# Side-chain swaps in a minibinder for a DUF3396 domain

The target is a DUF3396 domain-containing protein from Cystobacterineae, and the binder is a 68-residue miniprotein. All structures and binding outcomes here are computed, and none is measured.

Target sequence: MNEAYPLIRLRDRGGWLVGRDGIVVSFFIHRDHTEVAPAIWRAIETYRRAIPAGSLNWYTSDDGDMVPLDDAGWEHNRREVIDCLEGGGRTAELRESPSETGGYQAEYYGRLLNSPFHDAPATALAFTFPTEYLVRHGVEHLRTLTFQLARELPFSFGYASFAIVSTQDSWRSGDWGKTEALLARYPGLGALGAGTFSSRLGTRALSPAWITFLGQPLLGQLGGIDALRNALPFPEVSLLPMDGDRVLVTLDEWPDPIDTQTKAIPPQYRALARLMEPFLFQYEGEELLPFQHDTNEWLRRFLKPSRQ

Starting design: MRRVIERIITTVNVGDYIMTVVHDRFDDNTLGTTVFIETGGKLYRFEIPYTDLDYLFRIAVRRIEKLQ

Predicted structure:
């Protein structure tokens, strides 16, 4: 591996590390959380086993507060995810720290499709890693783990890529101008805010990524694996059929931040973006947090010939 | 003393519950969330850390259950 990785350290005014370079693996599932809960928990257990012991030390309690994660806390999160006898959504947030990011995190946003709270919900699951995880274990390990995390999930859409890794509640408290500059320079950095998209994504797609997971109904709407093969005649691309009418698309051997100061956007990213374009998420609202102001343009960054 | 610079108020009916959520953004860019639940002729008020409406509802209902 010969590519330099951007060293990203975003700090808030108090000096807390709120964002860093890392890897994200995210899934969006167009099912009631109650239908998929056991599979969600098995994916969380797979993630736990794959990361260093002691990396996850805090969780969100049933009162909404961050509390230390011990064995009782693990059992609490298992019950919250699996024992979904009453209506409403479920969440699990497992982090290294209440206020800083070290790169390891699991986030689960369990939704109901007939939600009175959201118009186009999707159940979401996201896992993050510091860049050092890829360096230590290599890309074949990460590809295998990403497949294992996806294996039992009936996702409509998902992805794995480099990203600015943060917690949902803290990443915007850093220097937003610096963040926007990094996202413009490095279009290979993937989407953030699984919780935000979980409330709105429905069965639509986000941008292409190093690994792009396509399931139903989205895969059928695209024209199936045949449409993918026809659109992606690049030697770097692989297509792996998965049970349940799903496909794992790998756009290159290694994830790539795509430093636009030194290289052009690889053509397979643009080709997949063109195929996906009719189904890309369109943000139509406003949030209190300043995430959404450029989201639609950013999601379509591979459809343009170059950044201006 | 922080000033509110943006306020979003959302009301959702869920069965016999009426939930009103007030999200405030302050001039230091911090957020405050107040949840009101109307049920059984009673009105409850909670301050809950920011999260999505479905999770705010679950937290608020669990807090009401603990009061009983």
């Amino acid at each position: 591996m010969n590519e330099a990785y951007p060293l990203i350290r975003l700090r808030d005014r108090g000096g807390w590390l709120v964002g860093r370079d890392g890897i994200v693996v995210s899934f969006f599932i167009h099912r009631d959380h109650t239908e998929v809960a056991p599979a969600i928990w098995r994916a969380i257990e797979t993630y736990r086993r794959a990361i260093p012991a002691g990396s996850l030390n805090w969780y969100t309690s049933d009162d909404g507060d961050m509390v230390p994660l011990d064995d009782a806390g693990w059992e609490h999160n298992r019950r919250e995810v699996i024992d979904c006898l009453e209506g409403g959504g479920r969440t699990a947030e497992l982090r290294e720290s209440p206020s800083e990011t070290g790169g390891y995190q699991a986030e689960y946003y369990g939704r109901l499709l007939n939600s009175p709270f959201h118009d186009a919900p999707a159940t979401a699951l996201a896992f993050t890693f510091p860049t050092e995880y890829l360096v230590r274990h290599g890309v074949e390990h990460l590809r295998t783990l990403t497949f294992q995390l996806a294996r039992e999930l009936p996702f409509s859409f998902g992805y794995a890529s480099f990203a600015i890794v943060s917690t949902q509640d803290s990443w915007r408290s850093g220097d937003w101008g610096k963040t926007e500059a990094l996202l413009a320079r490095y279009p290979g950095l993937g989407a953030l805010g699984a919780g935000t998209f979980s409330s709105r994504l429905g069965t639509r797609a986000l941008s292409p990524a190093w690994i792009t997971f396509l399931g139903q109904p989205l895969l059928g709407q695209l024209g199936g694996i045949d449409a993918l093969r026809n659109a992606l005649p690049f030697p770097e691309v692989s297509l792996l059929p998965m049970d349940g009418d799903r496909v794992l698309v790998t756009l290159d051997e290694w994830p790539d931040p795509i430093d636009t100061q030194t290289k052009a956007i690889p053509p397979q990213y643009r080709a997949l973006a063109r195929l996906m374009e009719p189904f890309l998420f369109q943000y139509e609202g406003e949030e209190l947090l300043p995430f959404q102001h450029d989201t639609n343009e950013w999601l379509r960054r591979f459809l343009k010939p170059s950044r201006q | 003393m922080r000033r509110v610079i943006e306020r979003i108020i959302t009301t959702v009916n869920v069965g016999d519950y009426i939930m009103t959520v007030v999200h405030d953004r302050f001039d230091d860019n911090t957020l405050g969330t107040t949840v009101f639940i109307e049920t059984g002729g009673k009105l409850y008020r909670f301050e809950i850390p920011y999260t999505d409406l479905d999770y705010l509802f679950r937290i608020a209902v669990r807090r009401i259950e603990k009061l009983q």

The binder starts with its strands against two target loops. Its Val12, Val14 and Met19 rest on target Phe117, while its Glu6, Ile8, His23 and Leu31 gather around target Leu288. On the binder's helix, Asp54 pairs with target Arg111, Tyr55 lies across the target's strands, and Arg62 and Lys66 reach an acidic patch around target Asp62.

Each round modifies the working design, meaning the best binder so far.

## Round 1: Val14→Ser, Asp54→Asn, Arg63→Tyr

Together, these swaps have a strongly unfavorable predicted effect on binding. Val14 ordinarily packs against target Pro116 and Phe117, Asp54 forms a salt bridge with target Arg111, and Arg63 hydrogen-bonds to the backbone of target Asp63. The variant cannot be placed reliably. Losing hydrophobic surface or charge could matter, but no single swap can be blamed. The starting design stays.

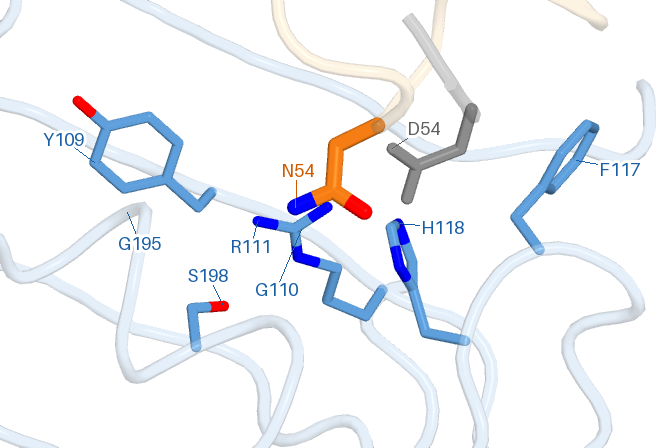
Asp54→Asn laid onto the earlier pose near target Arg111, Phe117 and His118, with the old side chain gray, the new one orange and target residues blue. Only one of the repeated predictions is pictured each time, with dashes for its possible hydrogen bonds; a bond that most other predictions lack is treated as absent in the text.

## Round 2: Ile8→Trp

The Ile8→Trp variant looks like a worse binder in the prediction. Isoleucine on the first strand touches target Leu288, whereas tryptophan finds no lasting partner, and binder Leu31 loses Leu288 too. The large ring probably fits this cluster poorly, and Ile8 is kept.

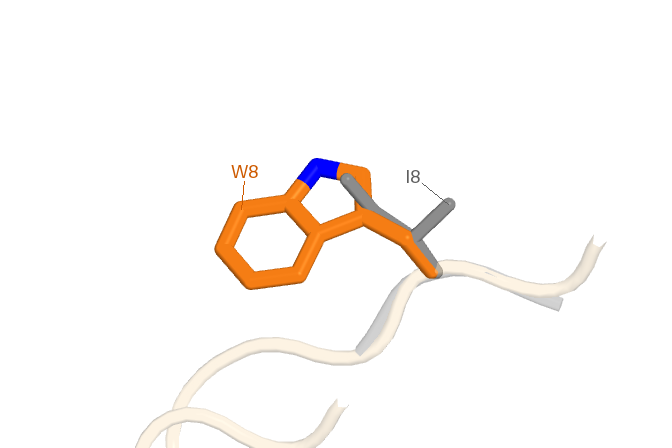
Ile8→Trp with the old binder laid onto the new pose, where no target residue is near enough to draw.

## Round 3: His23→Gln

With His23→Gln installed, the binder is expected to be inferior. Histidine on the second strand lies against target Leu288, which glutamine only grazes. Farther off, binder Asp54 loses its hydrogen bond to target His118. A flat ring may support the leucine better than a flexible amide does, and His23 stays.

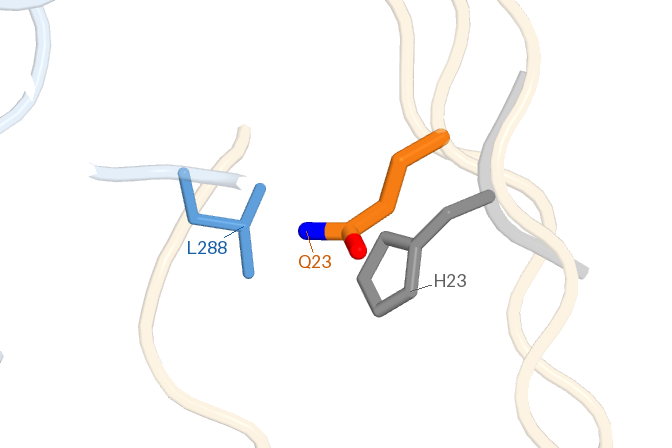
His23→Gln beside target Leu288.

## Round 4: Tyr55→His, Phe57→Met, Ile59→Phe

The computed effect of these helix swaps is strongly unfavorable. In the working design, Tyr55 spans target Gly89, Arg90, Thr91, Tyr109 and Arg111, Phe57 meets target Phe117, and Ile59 touches target Asp63. The variant has no dependable pose, so the contacts cannot identify a cause. All three swaps are dropped.

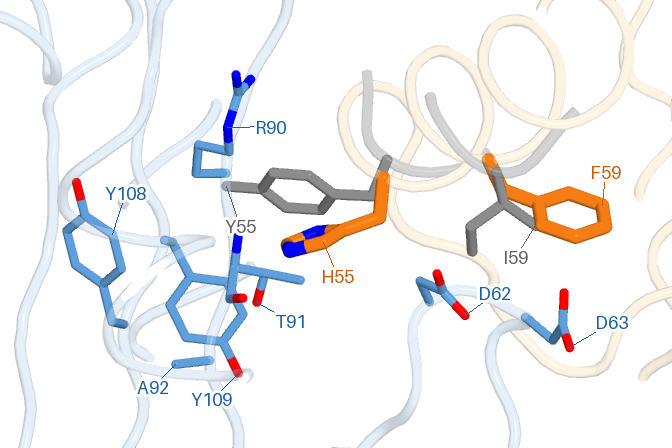
Tyr55→His and Ile59→Phe laid onto the earlier pose near target Asp62, Asp63, Arg90, Thr91 and Tyr109.

## Round 5: Tyr55→Gln

The Tyr55→Gln variant is modelled as a better binder. Glutamine gives up tyrosine's hydrogen bonds and broad packing, retaining only target Thr91. The binder shifts, bringing its Asn29 onto target Trp176 and its Tyr50 onto target Thr60 and Gly64. Tyrosine, for all its contacts, may have held the binder in a less favorable position. Gln55 joins the working design.

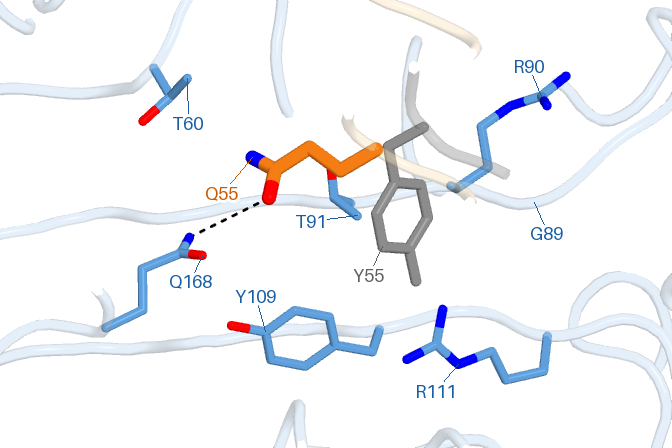
Tyr55→Gln among target Gly89, Arg90, Thr91, Tyr109 and Arg111.

## Round 6: Asp54→Ala

With Asp54→Ala in place, the binder is predicted to be far inferior. In the shifted pose, aspartate hydrogen-bonds to the backbone of target Gly89 and touches target Phe117. Alanine keeps only the Phe117 contact, and the recent gains at target Trp176, Thr60 and Gly64 disappear. The polar side chain seems to help seat the helix, so Asp54 is retained.

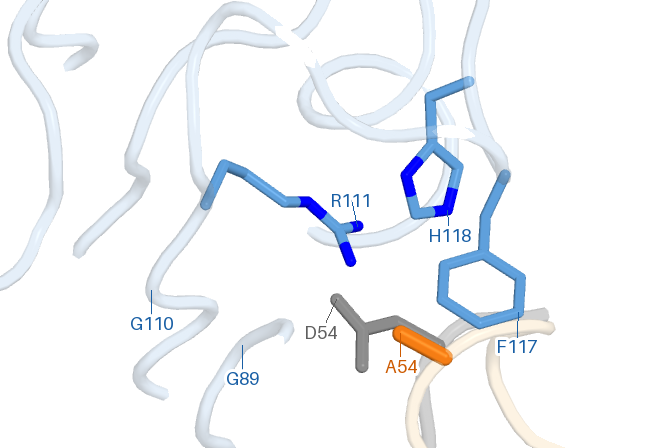
Asp54→Ala near target Gly89, Arg111, Phe117 and His118.

## Round 7: Met19→Gln, Tyr50→Phe, Asp54→Glu

This combination has a favorable predicted effect. Gln19 largely withdraws from target Phe117. In the loop before the helix, Phe50 still packs on target Thr60 and Gly64, without tyrosine's hydrogen bonds. Glu54 keeps the bond to target Gly89 while reaching target Arg111 for a salt bridge and His118 for a hydrogen bond. The longer acid is a plausible contributor, but its share cannot be separated. All three swaps carry forward.

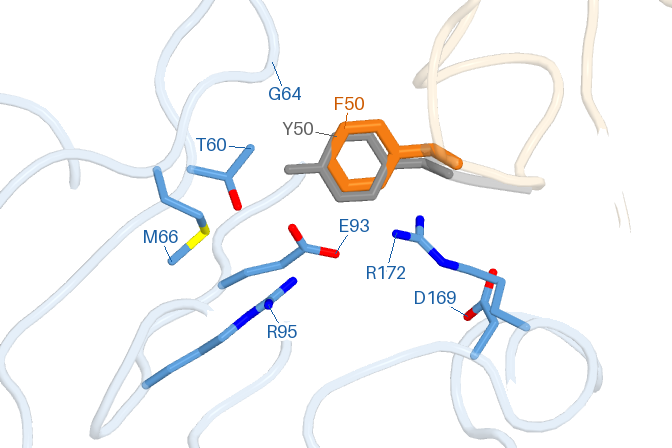
Tyr50→Phe near target Thr60, Gly64, Glu93 and Arg172.

## Round 8: Glu6→Lys

The Glu6→Lys variant looks like a better binder in the model. Both side chains touch target Leu288, but lysine adds a hydrogen bond to the backbone of target Glu287. Binder Arg25 also bonds to the Leu288 backbone. A positive charge likely suits this loop, which carries Glu286 and Glu287, better than another acid. Lys6 enters the working design.

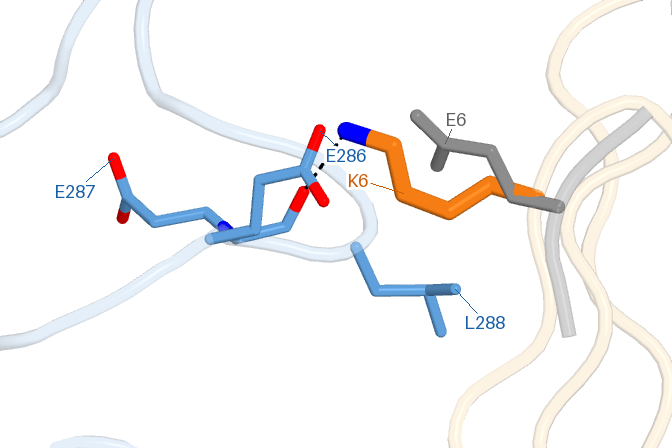
Glu6→Lys beside target Glu286, Glu287 and Leu288.

## Round 9: Leu53→Glu

With Leu53→Glu installed, the binder is expected to be about equivalent. Leucine at the start of the helix packs against target Phe117, while glutamate hardly reaches it. Other binder residues surround that ring and may make this contact dispensable. Leu53 stays.

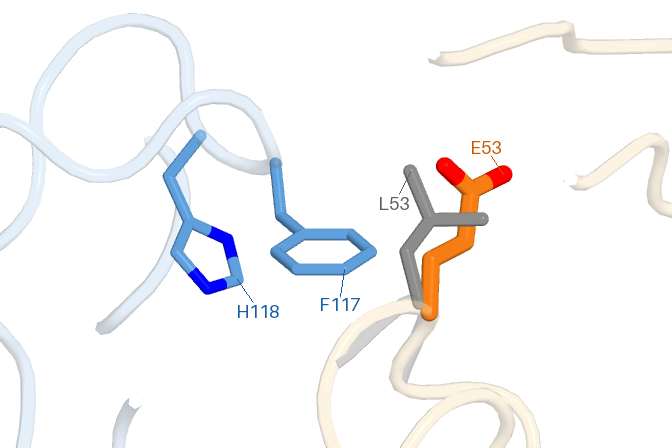
Leu53→Glu near target Phe117 and His118.

## Round 10: Val12→Thr

The computed effect of Val12→Thr is neutral. Threonine has nearly the same branched shape as valine and preserves the first strand's packing on target Pro116 and Phe117. Its hydroxyl appears to be tolerated without adding anything, and Val12 is kept.

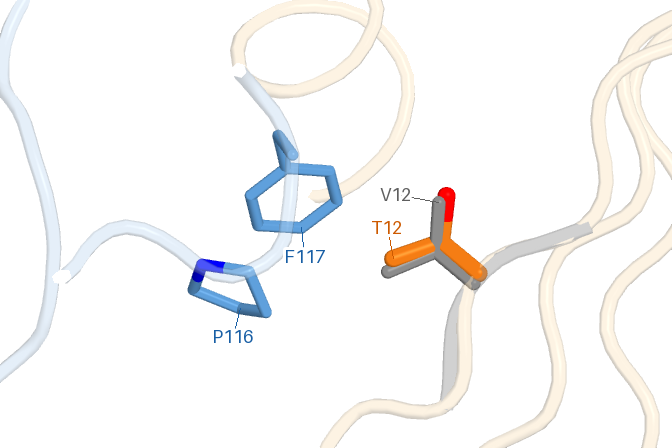
Val12→Thr against target Pro116 and Phe117.

## Round 11: Arg62→Glu

The Arg62→Glu variant looks like a much worse binder in the prediction. The binder's arginine lies against target Asp62 and Asp63 and forms a salt bridge with Asp62. Glutamate makes no stable contact, the pose moves, and binder Lys6 and Ile8 come away from target Leu288. Repulsion from the acidic patch probably unsettles even distant parts of the interface. Arg62 stays.

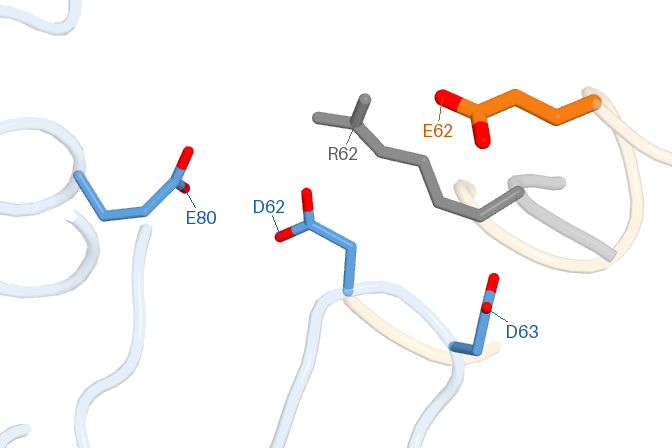
Arg62→Glu near target Asp62, Asp63 and Glu80.

## Round 12: Arg58→Ala

With Arg58→Ala in place, the binder is predicted to be roughly equivalent. This helix arginine pairs with target Glu80 and bonds to the backbone of target Gly89, but it also sits near the positive target Arg90. Alanine removes attraction and repulsion together, and the changes may cancel. The working design keeps Arg58.

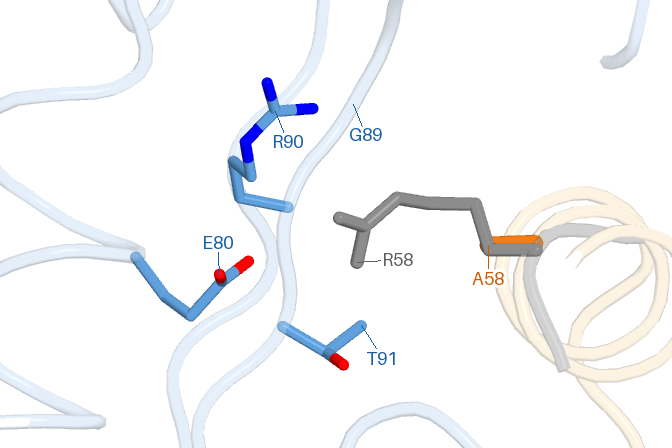
Arg58→Ala near target Glu80, Gly89, Arg90 and Thr91.

## Round 13: Leu31→Ile

Leu31→Ile has a neutral modelled effect. On the third strand, isoleucine maintains leucine's packing against target Leu288 and Leu289 and also touches target Arg172. Either hydrophobic shape seems to serve, and Leu31 is retained.

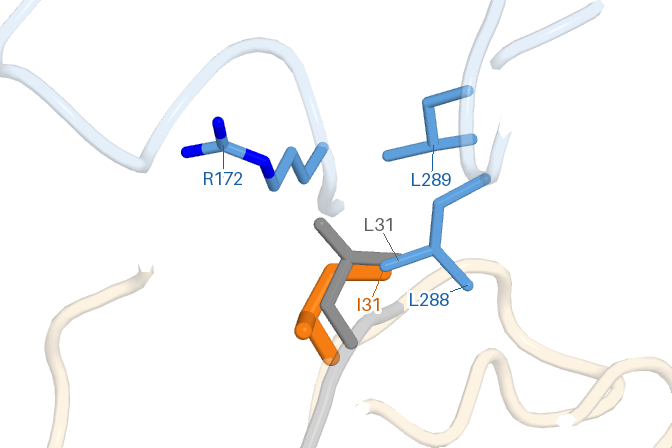
Leu31→Ile near target Arg172, Leu288 and Leu289.

## Round 14: Leu53→Gln, Glu54→Asp, Arg62→Ile

This variant is predicted to be a much worse binder, and it has no trustworthy pose. The swaps replace Leu53 against target Phe117, shorten the acid that reaches target Arg111, and remove the charge that pairs with target Asp62. Since position 53 tolerates glutamate, the other two are likelier causes, though neither is isolated here. None is kept.

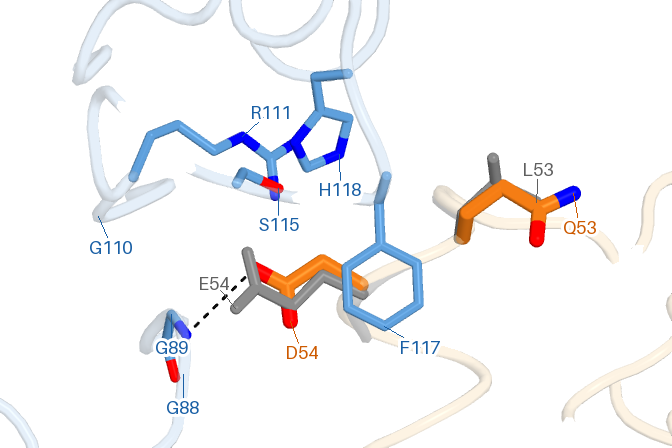
Glu54→Asp and Leu53→Gln near target Gly89, Arg111, Phe117 and His118.

## Round 15: Lys6→Arg, Ile8→Thr, Arg63→Lys

With these swaps installed, the binder is expected to be inferior. Arg6 forms salt bridges with target Glu286 and Glu287, and Lys63 preserves the bond to the backbone of target Asp63. However, Arg6 and Thr8 lack their predecessors' packing on target Leu288, and binder Arg25 and Leu31 also let go of it. That loss may outweigh the new charge pairs, although the swaps cannot be judged separately. The working design is unchanged.

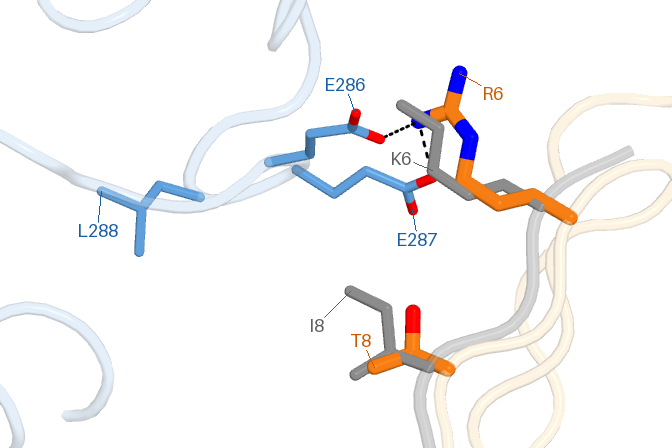
Lys6→Arg and Ile8→Thr near target Glu286, Glu287 and Leu288.

## Round 16: Arg25→Glu

The predicted effect of Arg25→Glu is neutral. Arginine on the second strand packs on target Leu288 and bonds to its backbone, while glutamate makes equivalent contacts with target Leu289. Holding the same loop one residue along may explain why the charge reversal is tolerated. Arg25 stays.

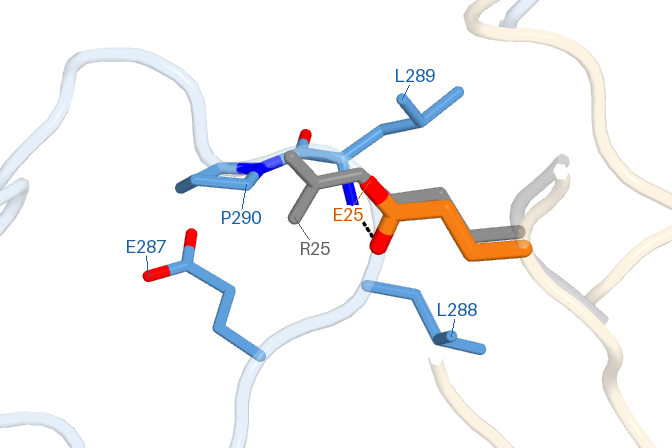
Arg25→Glu beside target Glu287, Leu288, Leu289 and Pro290.

## The final design

The best design is the one from round 8, carrying Glu6→Lys, Met19→Gln, Tyr50→Phe, Asp54→Glu and Tyr55→Gln. It is predicted to bind far better than the starting design, with a confidently modelled interface.

Final sequence: MRRVIKRIITTVNVGDYIQTVVHDRFDDNTLGTTVFIETGGKLYRFEIPFTDLEQLFRIAVRRIEKLQ

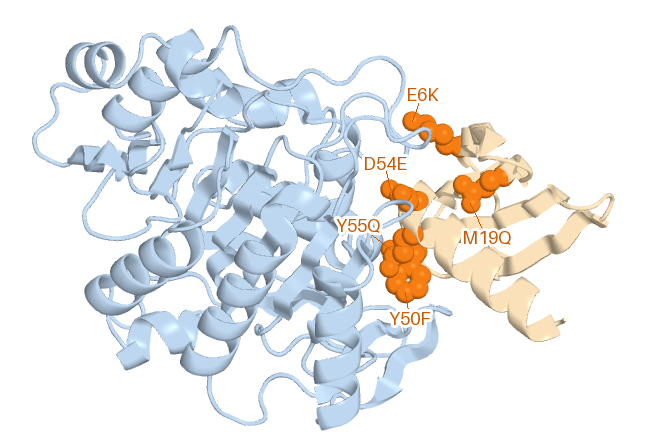
The final complex, with the target pale blue, the binder pale orange and side chains that differ from the start as orange spheres.

## What this target wants

The predictions favor a binder that holds target Leu288 with compact side chains, notably Ile8 and His23, supported by leucine or isoleucine at position 31. Beside the target's neighboring glutamates, binder position 6 does better with lysine than with glutamate. Target Phe117 is covered by binder positions 12, 14, 53 and 57, of which 12 and 53 each tolerate a polar replacement.

On the binder's helix, the predictions favor an acid at position 54 that can reach target Gly89 and Arg111, glutamine over tyrosine at 55, and arginine at 62 facing the target's aspartates. The binder's arginines at 25 and 58 appear individually replaceable.

The predictions argue against an acid at binder position 62, alanine at 54, tryptophan at 8, glutamine at 23, and changes that loosen the packing around target Leu288, even when they bring new salt bridges.